# Side-chain substitutions in a minibinder against a YwqK family antitoxin

The target was a toxin-antitoxin system YwqK family antitoxin from Alteromonadaceae, possibly a single domain of it.

Target sequence: MRVHGSEITLNNSGLRTYDAKLFTGQVVTYYPNGQLASLDEFADGRRHGIAQKWFRDGVLSFESNYRKGVREGYTQSWWYNGNIRSSTFFEAGKAQGEAWSWYRNGNKFKRYNFVDGQPSGIQQAWRLNGKLFSNFEYKNGRIFGLRKSNTCVGLEDENISLDYYRNQAGDS

Starting binder sequence: MDEYSELSPADMALVMAIIRATPGDPRARRLALEIARRRGGDPAMIQVLEFWFADPDEDEDDDR

Here is the predicted structure of the unmutated complex.
């Protein structure tokens, strides 16, 4: 069963309903030009199966996979030119293993690593010209490998500090 | 070779809180980085924030 997003109601538990019943099927939306803009699969009111989005010209822009309301499998995105933009693998709703993002021309941008949804291991980022500008490791609840003498462009015109953020994080 | 530094669990929690609290659009992320730098933030925390907040469009802008 396929219905338009305007026909779906979100109940108090956050589940998708159609005609006052938990929805099983596909929910779609369209651009004004008639192109399919999004498609989301549901089972018993929860995301289950594929979620997809397209650019206005019909090129796939985003795809995710769900099982019983949580991400399971790859979540990927693409640039307008069809090149891969990002790729992350999920297991029971948590990012696992290596994830990537890329520049529009296909060059590497960022490499992430996750274990059970937490950043873990080496994280890297490159400029468009291939120069590595970030290279550090999450290990044992700490971060290692940061440059001590980084050229930080600090302006002194505004009065907010990282200490302020520390105090707020520590209060939670 | 370059000397390495580390970020404590407390500072790590702060960095993750900043990341979580900052809206995902590039302008908000640039502003958050600028604020952190202007406040004399820990260089190690700034580097981690730069990793998370880096925007591929800025690098691809070959401008004027």
């Amino acid at each position: 069963m396929r219905v338009h997003g305007s026909e779906i109601t979100l109940n108090n538990s956050g589940l998708r309903t159609y005609d006052a019943k938990l929805f099983t099927g596909q929910v779609v939306t369209y651009y004004p030009n008639g192109q399919l803009a999004s498609l989301d699969e549901f089972a018993d009111g929860r995301r289950h199966g594929i979620a997809q989005k397209w650019f206005r010209d019909g090129v796939l822009s985003f795809e995710s996979n769900y099982r019983k309301g949580v991400r399971e499998g790859y979540t990927q995105s693409w640039w307008y030119n069809g090149n891969i933009r990002s790729s992350t693998f999920f297991e029971a709703g948590k990012a696992q293993g290596e994830a990537w993002s890329w520049y529009r021309n296909g060059n590497k941008f960022k490499r992430y690593n996750f274990v059970d949804g937490q950043p873990s291991g080496i994280q890297q980022a490159w400029r468009l010209n291939g120069k590595l500008f970030s290279n550090f490791e999450y290990k044992n609840g700490r971060i290692f490998g940061l440059r001590k003498s980084n050229t930080c462009v600090g302006l002194e015109d505004e009065n907010i500090s990282l200490d302020y953020y520390r105090n707020q994080a520590g209060d939670s | 070779m370059d000397e390495y530094s580390e970020l404590s669990p407390a500072d790590m929690a702060l960095v993750m809180a900043i990341i979580r609290a900052t809206p995902g659009d590039p302008r908000a992320r640039r502003l958050a980085l600028e604020i952190a730098r202007r406040r004399g933030g820990d260089p190690a925390m700034i580097q981690v924030l730069e990793f998370w907040f880096a925007d591929p469009d800025e690098d691809e802008d070959d401008d004027r």

All structures and binding effects described here were predicted by computation, not measured.

## 1. Mutant W52F + A54N + E60K

Binder W52, in helix 3, lay against target Y112 and P119 and hydrogen-bonded to Y138. Loop residue A54 touched target F109 and F133, while E60, in helix 4, contacted target Y103 and L128 and formed a salt bridge with R104.

The combination was predicted to be damaging, and the starting design remained the running best. The binder shifted, F52 and N54 kept only their backbone hydrogen bonds to target K110, and K60 made no steady contact. Losing the indole's hydrogen bond and the nonpolar packing may have mattered, but no substitution could be blamed individually.

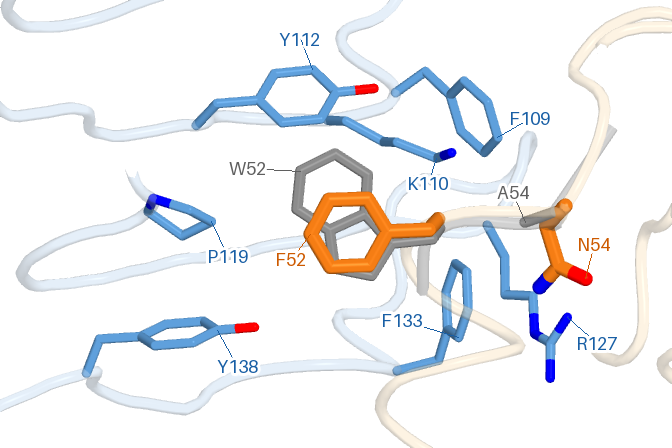
W52F + A54N near target K110, Y112 and Y138, with old side chains gray, new ones orange and target residues blue. Each close-up shows one of several predicted models, with close polar atoms joined by dashes; some don't hold up in repeat predictions, and the text doesn't count them.

## 2. Mutant R39H

Binder R39, in helix 2, had no steady contact with the target. Histidine here was predicted to be damaging and was discarded. H39 made no contact either, but the binder moved and its S5 lost a backbone hydrogen bond to target G145. Local contacts did not explain this.

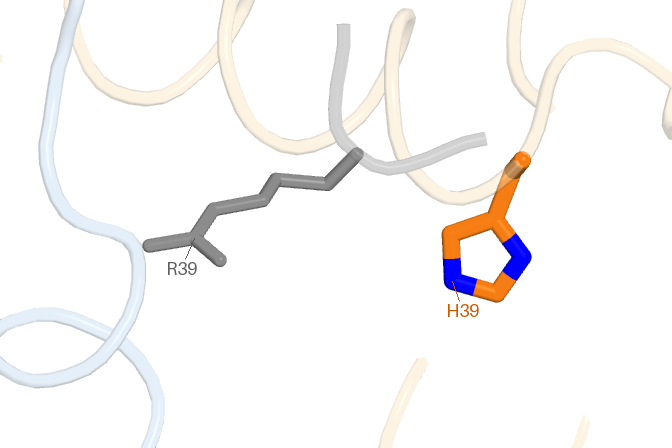
R39H, with the old binder superimposed and no target residue close enough to draw.

## 3. Mutant F51N

Binder F51, in helix 3, sat among target K110, Y112, Q123, Q124, A125, S134 and F136, with a backbone hydrogen bond to K110. The substitution was predicted to be severely damaging and was dropped. No reliable bound arrangement emerged, probably because a small polar amide could not fill the space occupied by the phenyl ring.

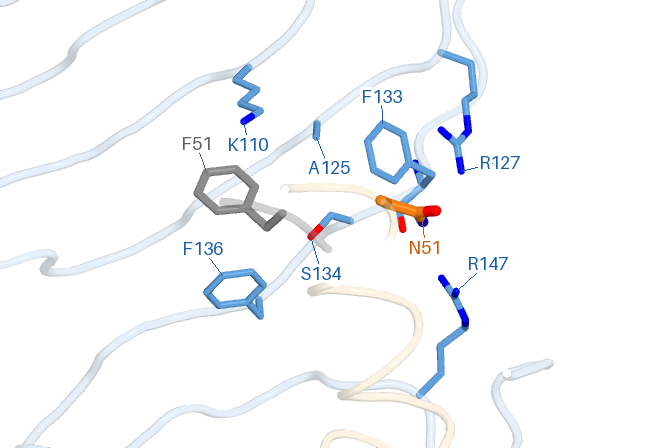
F51N overlaid on the earlier complex, near target K110, A125 and F136.

## 4. Mutant E50I + F51K + D57V

Binder E50, in helix 3, only grazed target F133 and N150. Its neighbor F51 filled the pocket by target Y112 and F136, and loop residue D57 formed a salt bridge with target R104.

Predicted to be severely damaging, this set was rejected. The binder could not be placed with confidence. A charged lysine in the phenylalanine's pocket was a plausible cause, although the other substitutions may have contributed.

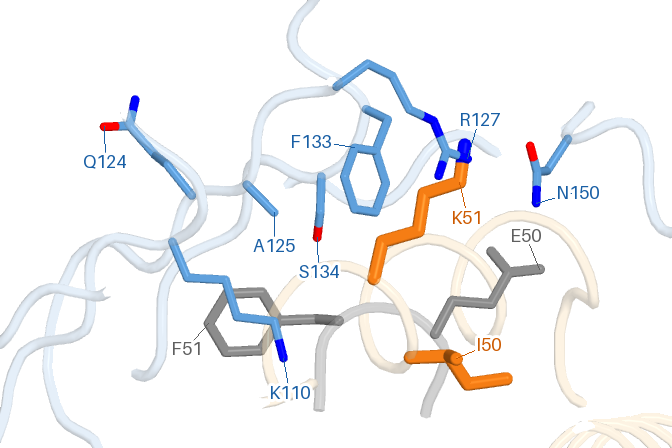
F51K + E50I overlaid on the earlier complex, near target K110, R127 and F133.

## 5. Mutant R38Y

Binder R38, in helix 2, brushed target E158 and I160. Tyrosine was predicted to be tolerated, with essentially no change, and the running best stood. The binder shifted and Y38 found no steady partner, suggesting that the arginine's marginal contacts had contributed little.

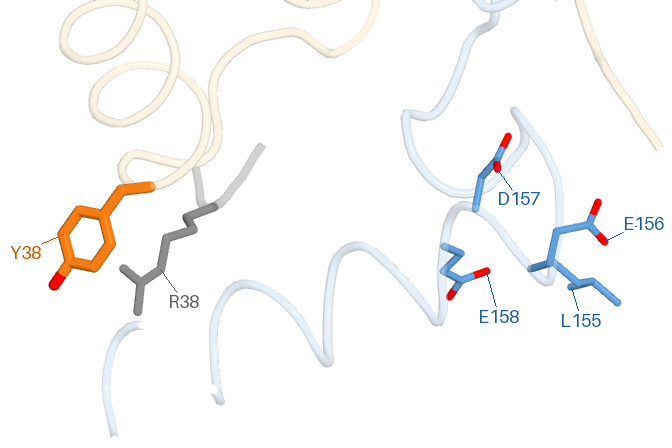
R38Y beside target L155, E156, D157 and E158.

## 6. Mutant E60V

Binder E60 rested against target Y103, R104 and L128, with both a salt bridge and a hydrogen bond to R104. The mutant was predicted to be tolerated, without benefit, and was not kept.

V60 merely skimmed target R127, while in the repositioned binder E3 gained a backbone hydrogen bond to target K148. The glutamate's contacts therefore seemed dispensable or readily offset, so their loss alone was unlikely to explain the first mutant.

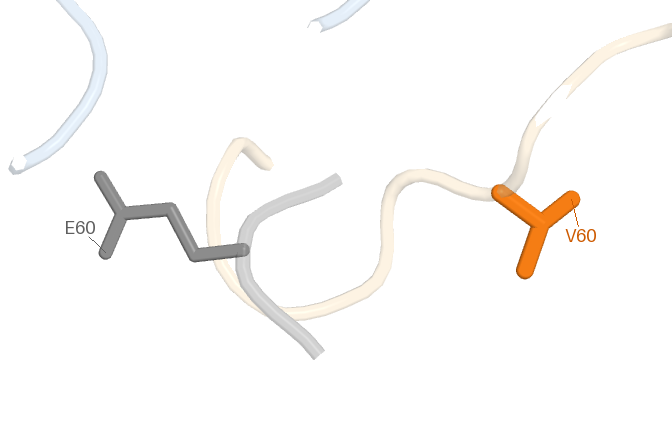
E60V, with the old binder superimposed and no target residue within drawing range.

## 7. Mutant F51H

Binder F51 occupied the pocket lined by target Y112, A125, F136 and their neighbors. Histidine in its place was predicted to be severely damaging and was not adopted.

H51 retained much of the pocket and added a hydrogen bond to target S134, but no longer touched Y112 or A125. As the binder shifted, its W52 lost the hydrogen bond to target Y138. A smaller, more polar ring was evidently a poor substitute, even with a new hydrogen bond.

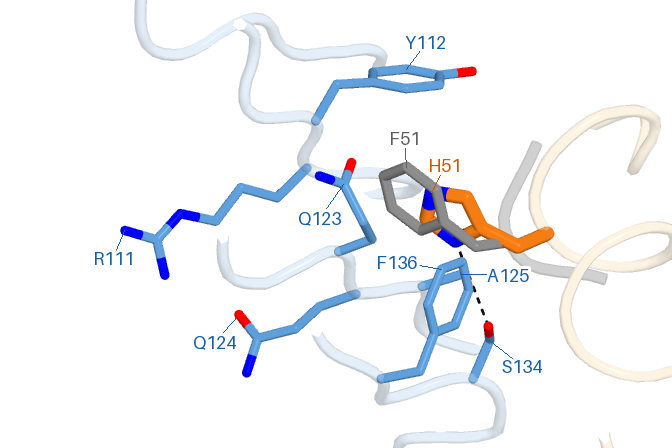
F51H among target Y112, Q123, A125, S134 and F136.

## 8. Mutant E34D + A36P + P56L

Binder E34 and A36, in helix 2, had no steady target contacts, whereas loop residue P56 nestled against target W79, Y103 and F109. Together the substitutions were predicted to be damaging and were set aside.

D34 and P36 stayed clear of the target, and L56 reached the same aromatic residues. However, the binder moved and its D57 lost the salt bridge to target R104. Inserting proline into a helix or removing it from the loop could have disturbed the backbone.

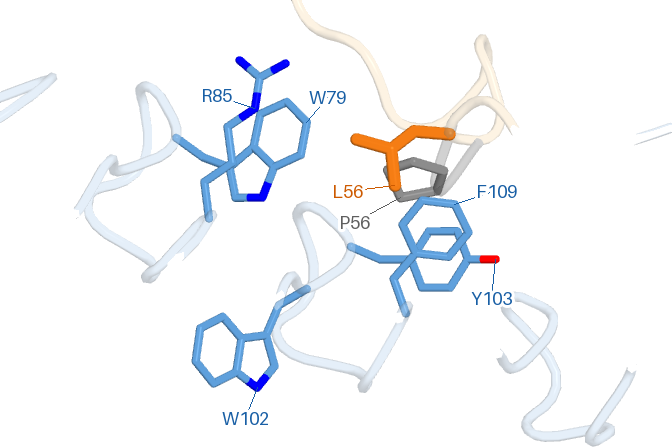
P56L against target W79, Y103 and F109.

## 9. Mutant S5F

Binder S5, in the N-terminal strand, hydrogen-bonded to the backbone of target G145 and L146. Phenylalanine was predicted to be advantageous, and this mutant became the running best.

F5 kept the backbone bond to target G145 and lay along target F144 through R147. The binder resettled, with M1 and E3 forming backbone bonds to target S149 and R147, respectively, while E60 lost some contacts. Added nonpolar burial and longer strand pairing probably accounted for the gain.

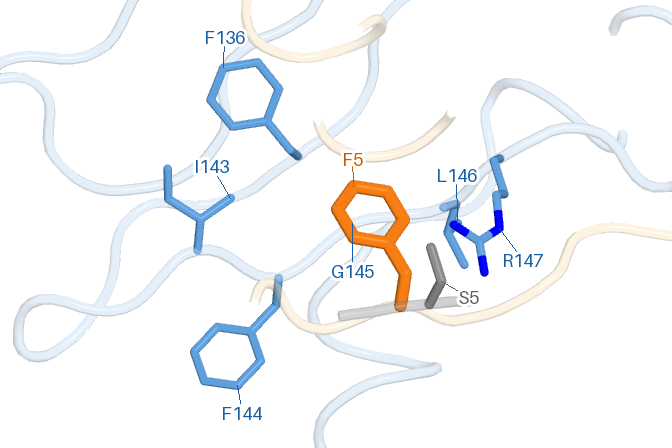
S5F, with the old binder superimposed, near target F144, G145, L146 and R147.

## 10. Mutant E50F

In the new running best, binder E50 formed a salt bridge with target R127 and leaned on F133. Its replacement was predicted to be severely damaging and was abandoned. No dependable complex was obtained. Phenylalanine could not pair with the arginine's charge, and its bulk may have crowded the site.

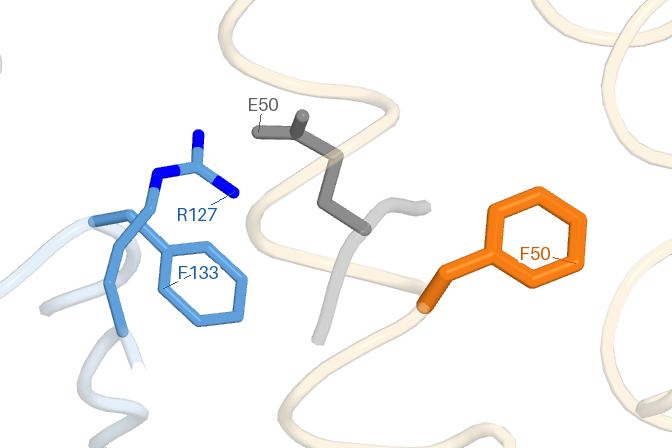
E50F overlaid on the earlier complex, beside target R127 and F133.

## 11. Mutant E3Q

Binder E3, in the strand, engaged target R147 through a backbone hydrogen bond and a salt bridge. Glutamine was predicted to be tolerated, making no appreciable difference, and was not carried forward. Q3 preserved the backbone bond and lay against the arginine, which implied that the negative charge was unnecessary.

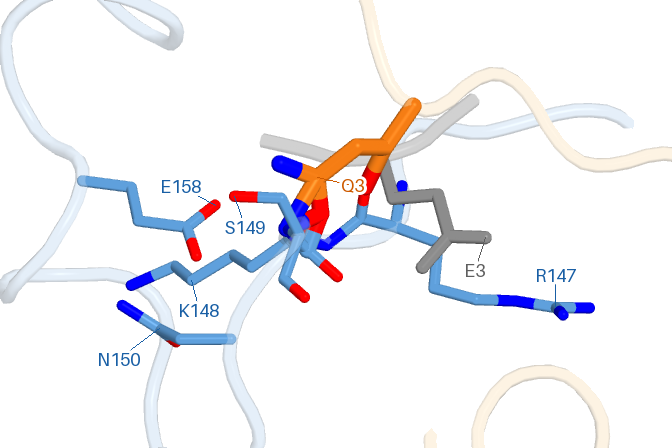
E3Q near target R147, K148 and S149.

## 12. Mutant E6R

Binder E6, also in the strand, touched target F144 and formed a salt bridge with R142. The charge reversal was predicted to be damaging, so the running best was retained.

R6 still touched target F144 but placed a positive charge beside R142, and binder M1 lost its bonds to target S149. Repulsion probably unsettled the strand, outweighing a new salt bridge between binder D59 and target R127.

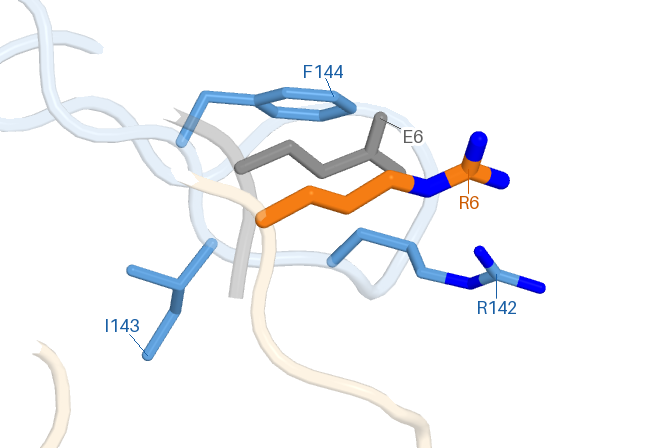
E6R beside target R142, I143 and F144.

## 13. Mutant Q47K + F51L + R64L

Binder Q47, in helix 3, hydrogen-bonded to target S134, N135 and L146. F51 held its pocket by target Y112 and F136, and terminal R64 had no steady partner.

This trio was predicted to be severely damaging and went no further. Its binding position was left uncertain. Leucine may have underfilled the pocket, or lysine may have disrupted the glutamine's hydrogen bonds, but these effects were not separated.

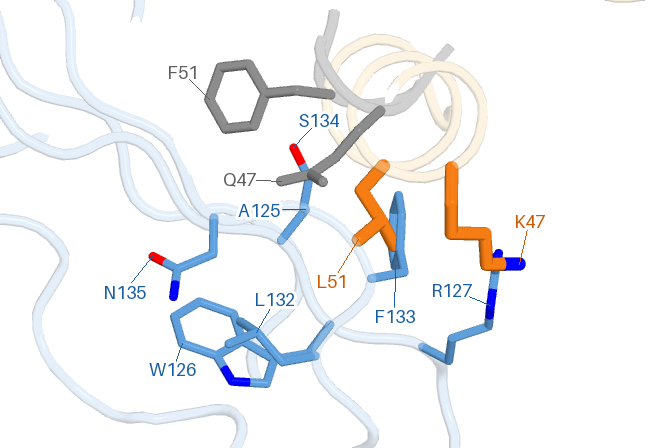
F51L + Q47K overlaid on the earlier complex, near target A125, S134 and N135.

## 14. Mutant E3K + F5W + D57E

Binder E3 paired with target R147, F5 lay along target F144 through R147, and D57 formed a salt bridge with target R104. The combination was predicted to be advantageous, and all three substitutions entered the running best.

In the shifted complex, W5 kept the backbone bond to target G145 and reached F136, I143, F144, I160 and Y165. K3 rested on target F144, while binder D2 took over the backbone bond to target R147. The longer E57 touched target W79 and formed salt bridges with R85 and R104. Both broader burial and added charge pairing could have helped.

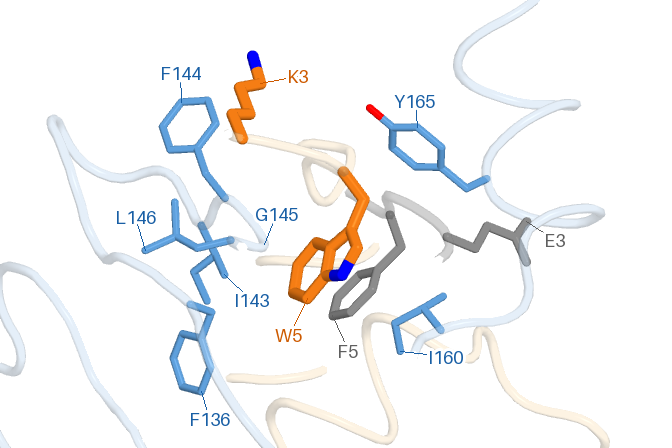
F5W + E3K near target F136, F144, I160 and Y165.

## 15. Mutant D2L + E6G + E50K

Binder D2 bonded to the backbone of target R147, while E6 and E50 formed salt bridges with target R142 and R127, respectively. Changing them together was predicted to be severely damaging, and the mutant was discarded.

L2 and G6 had no steady contacts, K50 brought a positive charge near target R127, and binder M1 and K3 lost packing as the binder moved. A loosened strand and charge repulsion were both plausible causes.

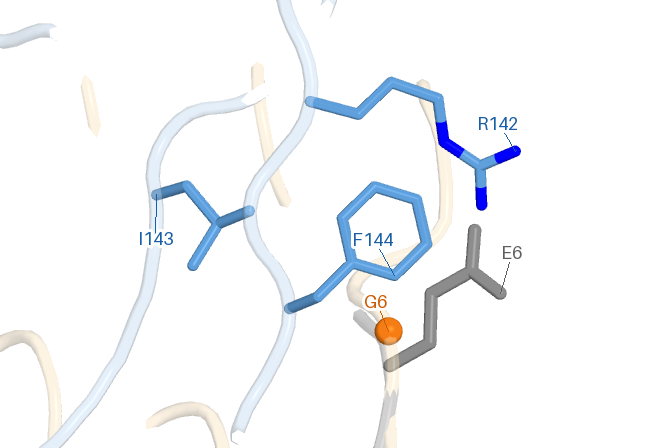
E6G beside target R142, I143 and F144.

## 16. Mutant W5F

Binder W5 spanned target F136, I143, F144, G145, I160 and Y165. Returning to phenylalanine was predicted to be damaging, so tryptophan stayed.

F5 contacted only target G145, and in the shifted binder Y4 lost its hydrogen bond to target I160. Because K3 and E57 were unchanged, this reversion isolated a benefit of tryptophan, probably the indole's greater reach across the hydrophobic surface.

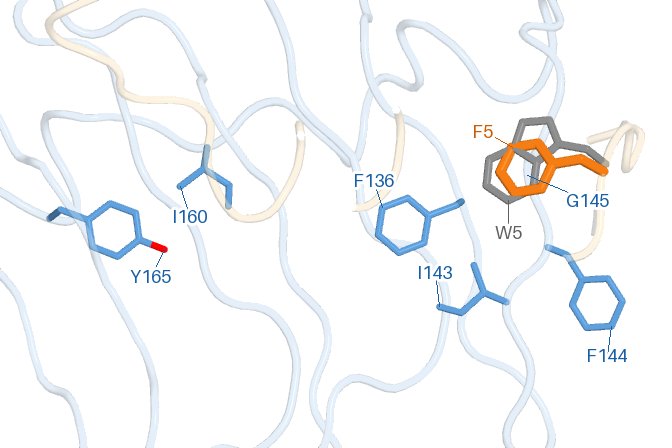
W5F among target F136, G145, I160 and Y165.

## 17. Mutant Q47H

Binder Q47 lay against target S134 and I160 and hydrogen-bonded to S134 and the backbone of N135. Histidine was predicted to be damaging and was rejected. H47 touched target S134 and Y165 but made neither hydrogen bond, suggesting that the flexible amide suited this site better than a rigid ring.

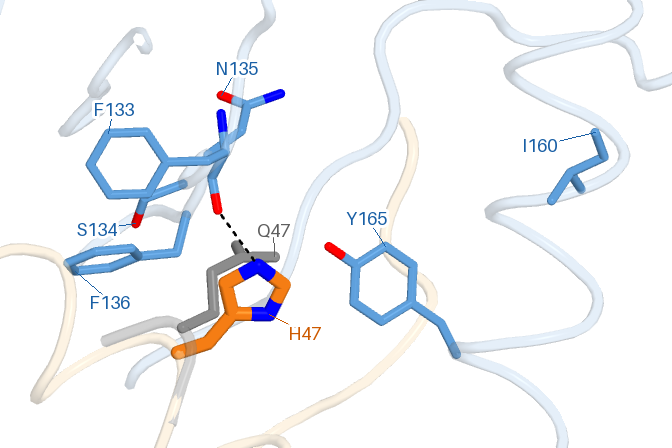
Q47H near target S134, N135, I160 and Y165.

## 18. Mutant M12V + M16R + D62R

In helix 1, binder M12 covered target Y138, G141, R142 and I143, and M16 touched target Y138. D62, in helix 4, had no steady contact. The set was predicted to be tolerated, with no net change, and was not retained.

V12 touched only target I143, R16 made no steady contact, and R62 approached the like charge of target R127. The binder shifted, allowing its D59 to pair with target R127 and its D63 to touch target L128. These gains may have offset the losses.

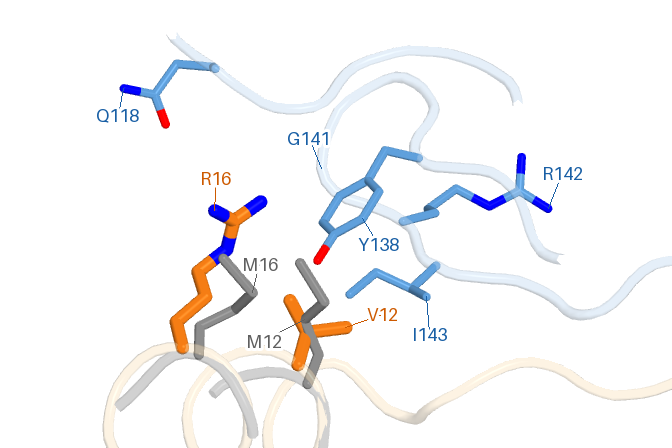
M12V + M16R near target Y138, G141, R142 and I143.

## 19. Mutant D42L + E50K + F51R

Binder loop residue D42 hydrogen-bonded to target Y164, E50 paired with target R127, and F51 filled the pocket by target Y112 and F136. The combination was predicted to be severely damaging and was dropped. No credible binding arrangement was found. New positive charges near target R127 and K110 were likely liabilities, though individual effects remained unresolved.

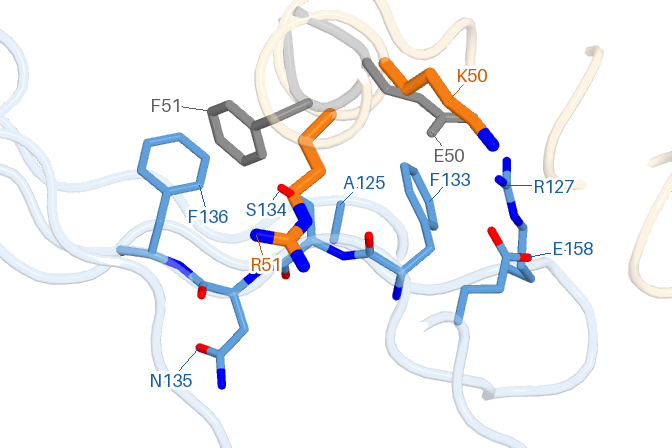
F51R + E50K overlaid on the earlier complex, near target R127, S134 and F136.

## The best design and the target's preferences

The best design overall came from mutant 14 and differed from the start by E3K + S5W + D57E. It was predicted to be far better than the starting binder, with a confidently modelled interface.

Final binder sequence: MDKYWELSPADMALVMAIIRATPGDPRARRLALEIARRRGGDPAMIQVLEFWFADPEEDEDDDR

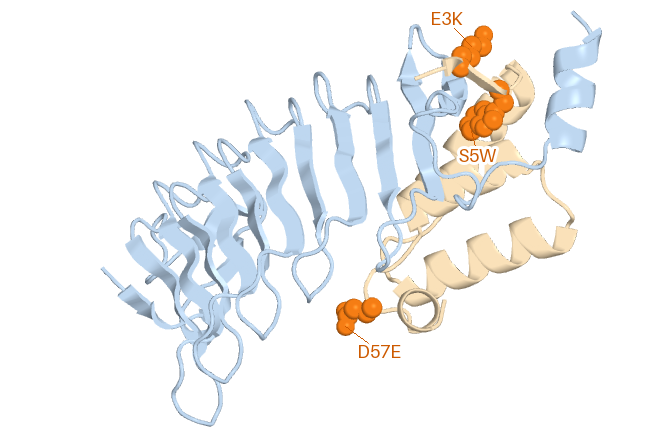
The final complex, with the target pale blue, the binder pale orange and side chains differing from the start as orange spheres.

The predictions favored an interface carried by the binder's N-terminal strand and helix 3. The strand paired with the target backbone between I143 and R147. It was best served by tryptophan at position 5, reaching target F136, I160 and Y165, and by glutamate at position 6, opposite target R142. Position 3 did not require an acid.

In helix 3, the predictions favored phenylalanine at position 51, hydrogen-bonding glutamine at 47 and glutamate at 50, facing target R127. Binder W52, A54, P56 and E57 extended the interface over aromatic and basic target residues, although none was tested alone. Positions 38 and 60 appeared more permissive.

The changes to avoid, according to the predictions, were smaller or polar replacements for binder F51, a positive charge facing target R142, rings at binder positions 47 and 50, and a smaller ring in place of binder W5.